The target was a type II toxin-antitoxin system RelE/ParE family toxin from Chloroflexota.

Target sequence: MSYRVWIDPSAIAETKATPGNMRQLLKRAMKALATDPRPSDSKELDWPPERFQPRRVKIRNWRIIYAVDDADRWVWVLAVRKRPPYDYGDLAQLLRRIG

Starting nanobody, numbered sequentially like the target: QVQLQESGGGLVQAGGSLRLSCAASGSSLDNDFAGWYRQAPGKEREFVAGISSSGFTMYADSVKGRFTISRDNAKNTVYLQMNSLKPEDTAVYYCAVSELSDSTIIIGGFDEYQYWGQGTQVTVSS

Computed backbone of the complex, before any changes:
């Protein structure tokens, strides 16, 4: 069964700001999360257990930061970052915007 | 067919509050994703707030902390509580609903919604 993918408005803006060839790769990767929210080149982010499971998937030098809700079958794309640093403060802010 | 009717708009001074309602008829909202969008004259429609069928909420950065979306499934209604209003919040506010199904994929904060309301004007004066 497919997941639904929500792309946060800030992540849309970040995607549009990438070089044109990366923009299309990132959009394709986000859509692919609907059928496979845990692709083999994705990783869980180090975060306390919550309803949402934060993850990232690597697309060349870029990362898609997202959260998976298996109960309601949602993927929440929160950010698109170039080699994002290991930053728990930023992740906490992103996750709290989901509610 | 689902029909959506917004209410609660009006003229308010900066710093004031309004509560918008979006009442649905013809179907239950129990399995729906609902959102509020707004459009100021000469601007593109923008996402304001959304709420999932399970009650999870999301907000545009420009309204986070000032606006609260909620739902009352018994009344088949979605609400937007707007506090600390600014002149920049002046717009027509639209309620939108998408039925959740296995084939529905929402891309972006204003994805393909099946149903839209007619809009309610919010005007914030300084």

Every structure and binding outcome here came from computation rather than experiment.

The first round tried S54T in the binder's CDR2. The starting design had no reliably predicted position on the target, so S54 had no known partner. For this binder, the change was predicted to be binding-neutral. The placement stayed uncertain with the added methyl group, and the starting design remained the running best.

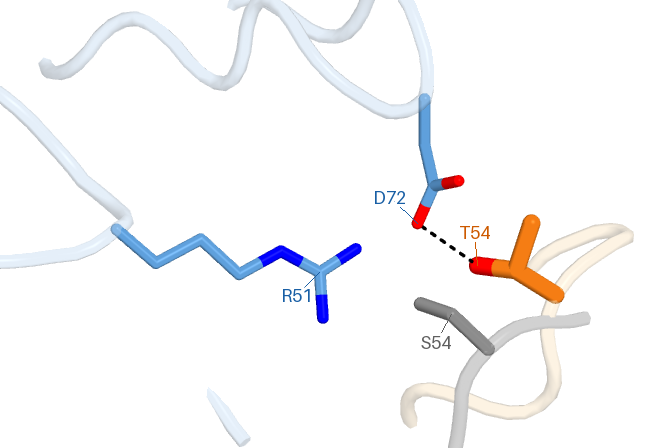
S54T near target R51 and D72, with the old side chain in gray, the new one in orange and target residues in blue. Throughout, dashed lines are the polar contacts of just the one model drawn; some don't hold up in repeat predictions, and the text doesn't count them.

Round two put a negative charge into CDR3 with T104E, at another position whose contacts could not be assigned. Engagement with the target was expected to be preserved at about its starting level. The glutamate did not settle the binder on a site, and it was dropped.

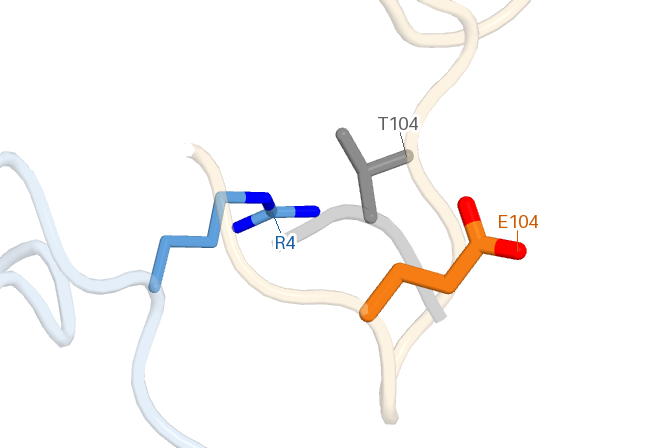
T104E shown with target R4.

Round three tried G108W, replacing a flexible CDR3 glycine of unknown contacts with the largest side chain. The prediction was no real change from the running best. Despite the added aromatic surface, no dependable binding arrangement emerged, and glycine stayed.

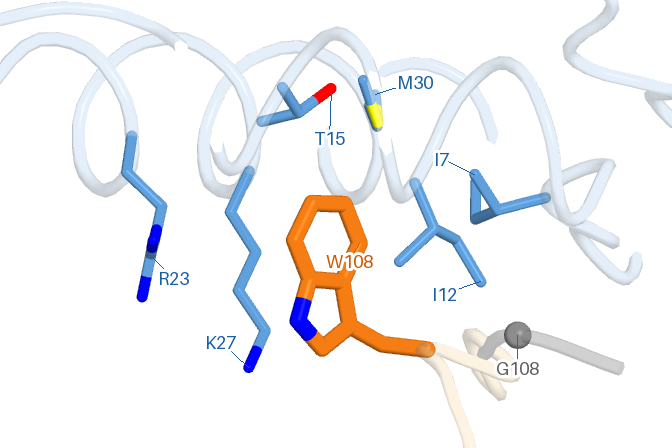
G108W among target I7, I12, T15, R23, K27 and M30.

In round four, S101Q lengthened a polar CDR3 side chain that likewise had no established partner. The change was computed to make little difference to binding. The complex was still too uncertain to show what glutamine might reach, so it was set aside.

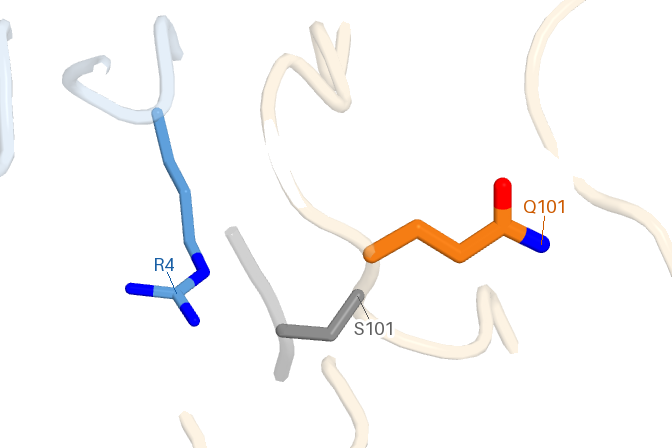
S101Q shown with target R4.

Round five tried S52T in CDR2, where the serine's contacts were also unresolved. With this change, engagement with the target was predicted to be enhanced. The binder now had a credible placement, with T52 resting against target W74. Threonine keeps the hydroxyl and adds a methyl group, which probably gave that tryptophan ring a small nonpolar surface to meet. S52T entered the running best.

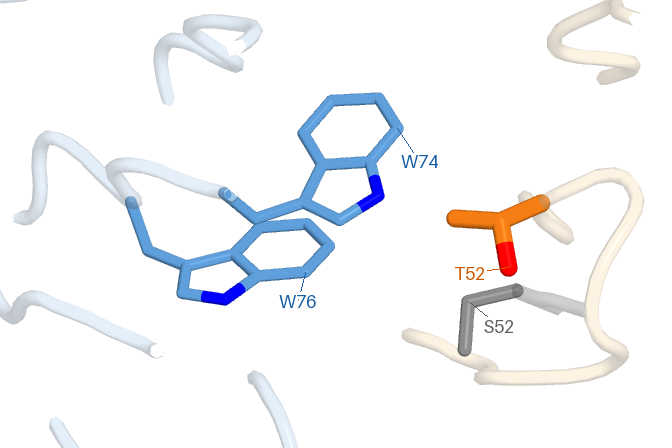
S52T beside target W74 and W76.

Round six made I107L in CDR3, where the isoleucine only grazed target I7. The modelled result was level with the running best. L107 lay against target W6 and W74 and formed main-chain hydrogen bonds with target V5 and I7. Such bonds need no particular side chain, so the loop may simply have shifted which residue paired with the target's strand. The change was not kept.

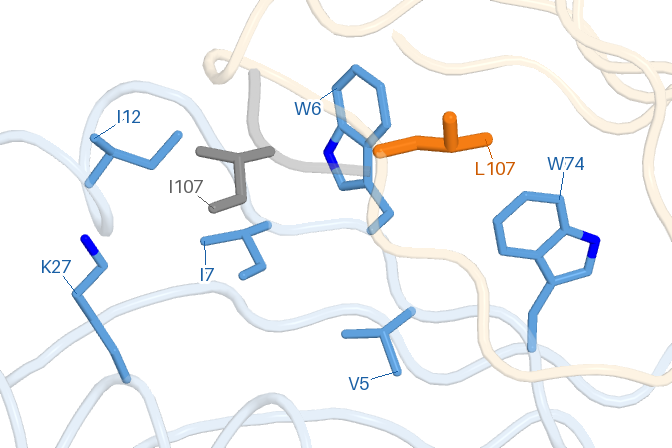
I107L with target V5, W6, I7, I12, K27 and W74.

Round seven tried S101A, removing the hydroxyl from a binder serine that by now brushed target R4. For this binder, the change was predicted to hinder binding. A101 had no consistent target contact, although binder T52 gained one with target W76. The contacts did not explain the decline well, and the earlier glutamine, tried on an unplaced binder, offered little guidance. Serine was retained.

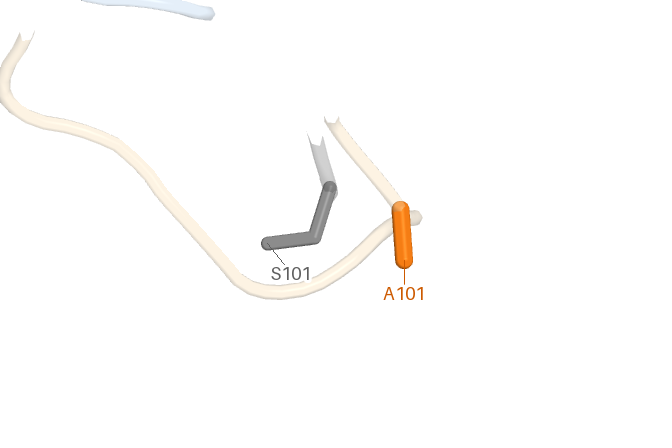
S101A, with no target residue close enough to be drawn.

Round eight made F56T in CDR2, where the phenylalanine leaned on target R51, F52, W76 and I98. The binder's engagement with the target was expected to be greatly enhanced. T56 still met F52 and W76, left I98, and formed a hydrogen bond to R51. Elsewhere, binder F33 and T52 both reached target W76, and binder M58 reached target R97. The large ring had probably held its neighbors away from the surface, whereas threonine let them settle and gave the arginine a polar partner. F56T joined S52T in the running best.

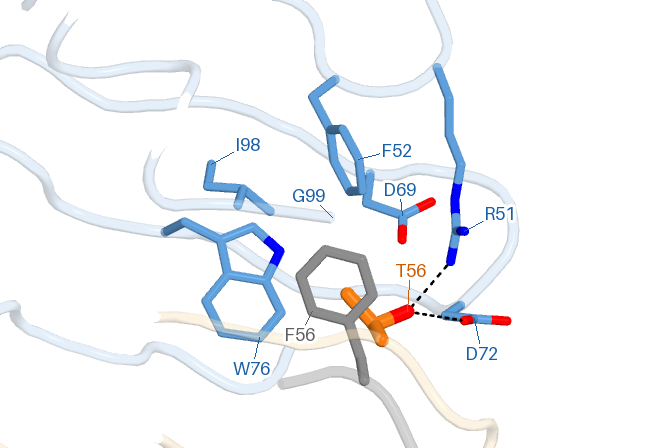
F56T with target R51, F52, D69, D72, W76, I98 and G99.

Round nine tried M58W in CDR2. The methionine was nestled among target W6, W76, R97 and I98. The prediction was a large regression from the running best. W58 kept all those partners, added contact with target D8 and L78, and hydrogen-bonded to D8. The contacts alone therefore did not account for the loss, though a rigid, bulky ring may have strained a space that flexible methionine could fit. The change was rejected.

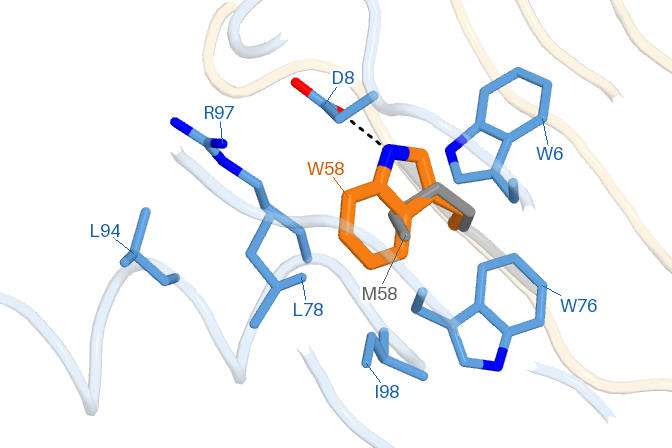
M58W among target W6, D8, W76, L78, L94, R97 and I98.

Round ten moved to CDR1 with N31W, replacing an asparagine that made only glancing contact with target R4. The change was computed to hinder binding. W31 found no lasting partner. Binder D32 gained a salt bridge to target R4, but binder F33 lost target W76, T56 lost target F52, and M58 lost target R97. A bulky residue at the edge seemed to have disturbed the central packing by more than the salt bridge could repay. N31 stayed.

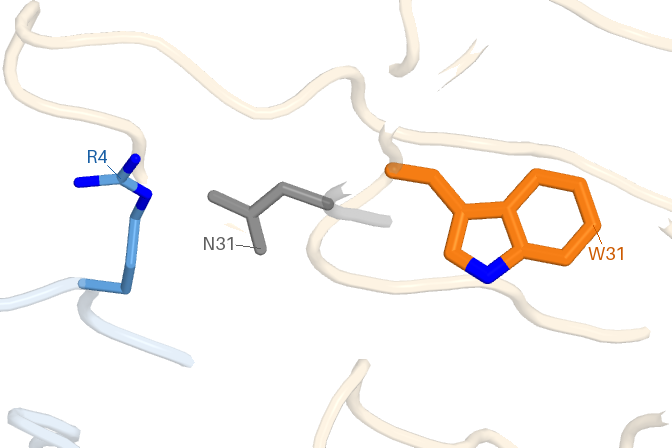
N31W shown with target R4.

Round eleven tried T57V in CDR2, where the threonine's main chain hydrogen-bonded to that of target G99. Engagement with the target was predicted to be preserved. V57 kept the bond and added some packing against G99. Valine has nearly the same branched shape as threonine, which suggested that the hydroxyl mattered little here. The running best kept T57.

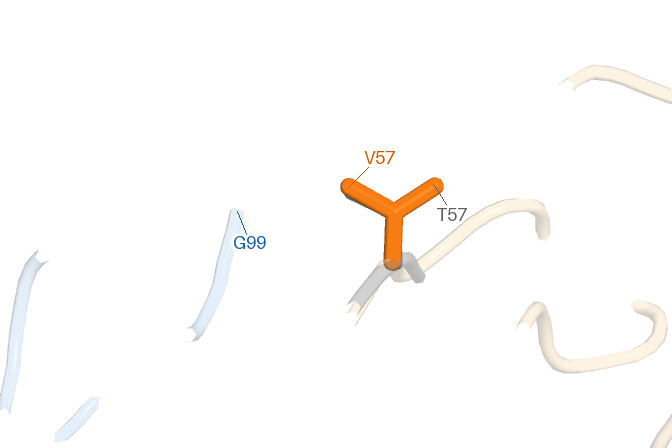
T57V beside target G99.

Round twelve made F33Y in CDR1, adding a hydroxyl to a ring that sat against target W6, W74 and W76. The modelled outcome was a severe regression from the running best. Y33 hydrogen-bonded to W6 and still touched W6 and W74, but no longer W76. Binder M58 also lost its contact with target R97, and binder Y59 lost its main-chain bond to the same residue. Accommodating a polar group among the tryptophans probably displaced the ring and the neighboring CDR2 segment. Phenylalanine was retained.

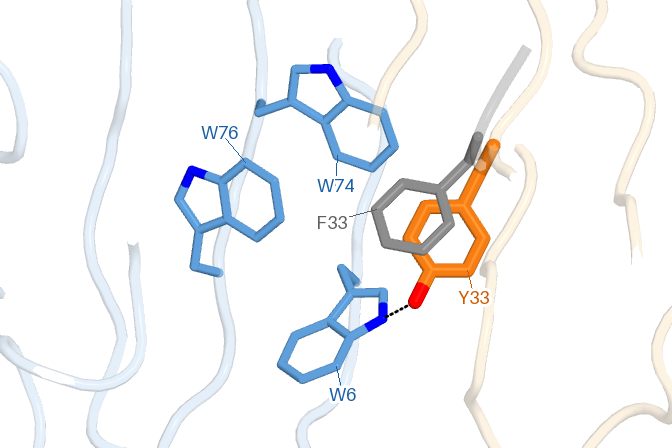
F33Y with target W6, W74 and W76.

Round thirteen tried T57D, placing a charge on the binder residue whose backbone paired with target G99. For this binder, the change was predicted to hinder binding. The backbone bond survived, but binder F33 slipped off target W76, and binder M58 off target R97 and I98. Since valine had been tolerated, the likely cause was the negative charge or the loss of a branched side chain that favors an extended backbone. The change was discarded.

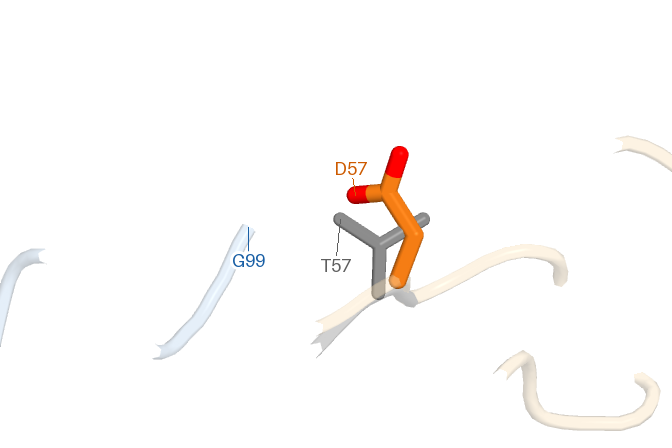
T57D beside target G99.

Round fourteen made L100W in CDR3, where the leucine lay against target R4 and W74. The binder's engagement with the target was expected to be badly impaired. W100 touched R4 but not W74, and neighboring binder S101 lost the hydrogen bond between its backbone and R4. Tryptophan was probably too large for the leucine's space and pushed this part of the loop out of position. L100 stayed.

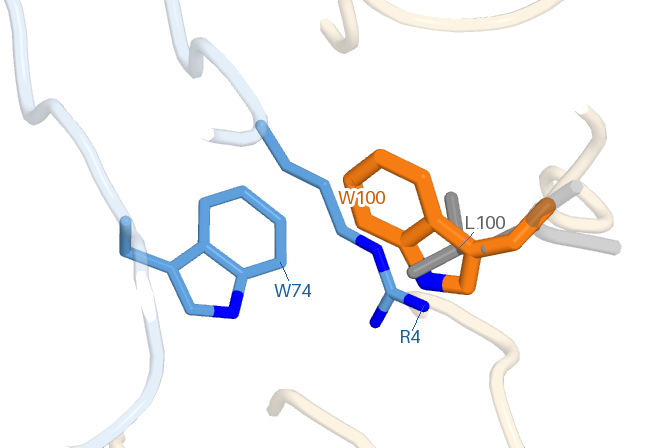
L100W with target R4 and W74.

Round fifteen tried S54R, replacing a binder serine that now hydrogen-bonded to target D72. The prediction was a regression from the running best. R54 touched D72, but formed neither a hydrogen bond nor the salt bridge that the opposite charges might suggest. The aspartate apparently sat at a distance suited to a short hydroxyl side chain, consistent with the neutral result for threonine, although that came before the binder had a settled placement. Serine was kept.

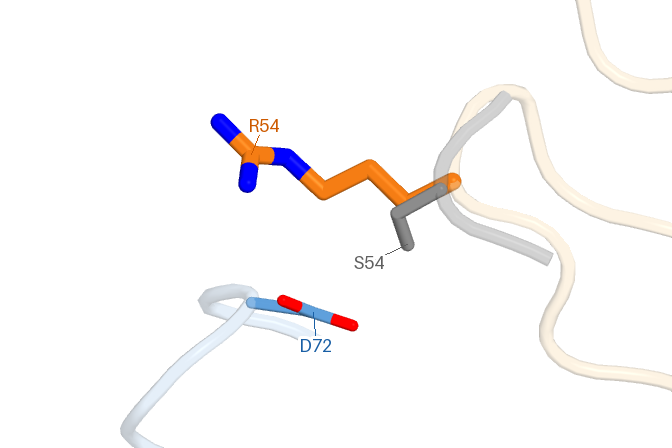
S54R beside target D72.

Round sixteen made M58I, at the binder methionine that contacted target W6, W76, R97 and I98. The change was predicted to help binding. I58 gave up I98 while keeping the other partners, and binder Y59 gained a further hydrogen bond from its backbone to target R97. CDR3 also shifted: binder I105 and I107 lost main-chain bonds to target V5, I106 left target K31, and I105 came to rest against V5 and K31. Set beside the tryptophan result, this suggested that position 58 suited a compact, branched hydrophobic residue, though the CDR3 shift may have contributed. M58I was carried forward.

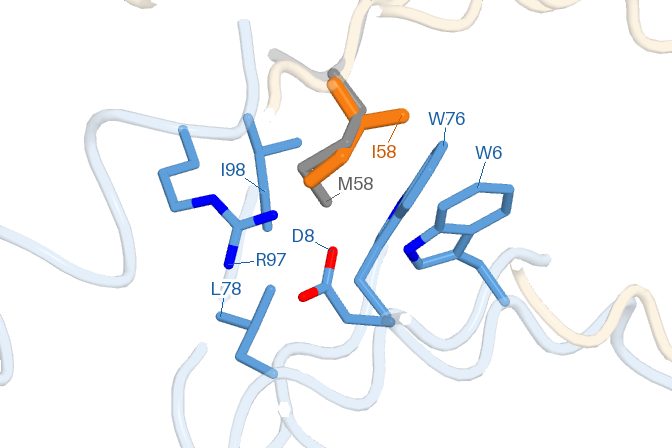
M58I among target W6, D8, W76, L78, R97 and I98.

The best design overall combined S52T, F56T and M58I. It was predicted to bind far better than the start, with a confidently modelled interface.

Final sequence: QVQLQESGGGLVQAGGSLRLSCAASGSSLDNDFAGWYRQAPGKEREFVAGITSSGTTIYADSVKGRFTISRDNAKNTVYLQMNSLKPEDTAVYYCAVSELSDSTIIIGGFDEYQYWGQGTQVTVSS

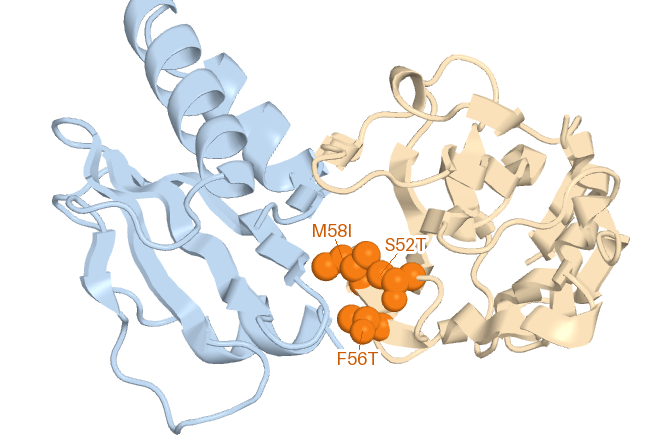
The whole final complex, with the target in pale blue, the binder in pale orange and the side chains that differ from the start as orange spheres.

The predictions favored a binder that closely covered the target's strand tryptophans, W6, W74 and W76. That meant an unmodified phenylalanine at binder position 33, threonine at 52, compact isoleucine at 58 and leucine at 100, with F47 and I106 adding nonpolar contact. At the rim, they favored short hydroxyl side chains: binder T56 for target R51, S54 for target D72 and, for less clear reasons, S101 near target R4.

Main-chain pairing secured both sides of this patch. Binder I106 and G108 paired with the target's V5 to I7 strand, while binder T57 and Y59 paired with target G99 and R97, and position 57 accepted either threonine or valine. In the framework, D61 formed a salt bridge with target R97 and K64 bonded to the backbone of target R96, though neither was varied.

The predictions disfavored tryptophan at binder positions 31, 58 and 100, phenylalanine at 56, tyrosine at 33, aspartate at 57, arginine at 54 and alanine at 101. Extra contacts at the changed residue were a poor guide on their own, and the favored changes were modest in size and left room for their neighbors to meet the target.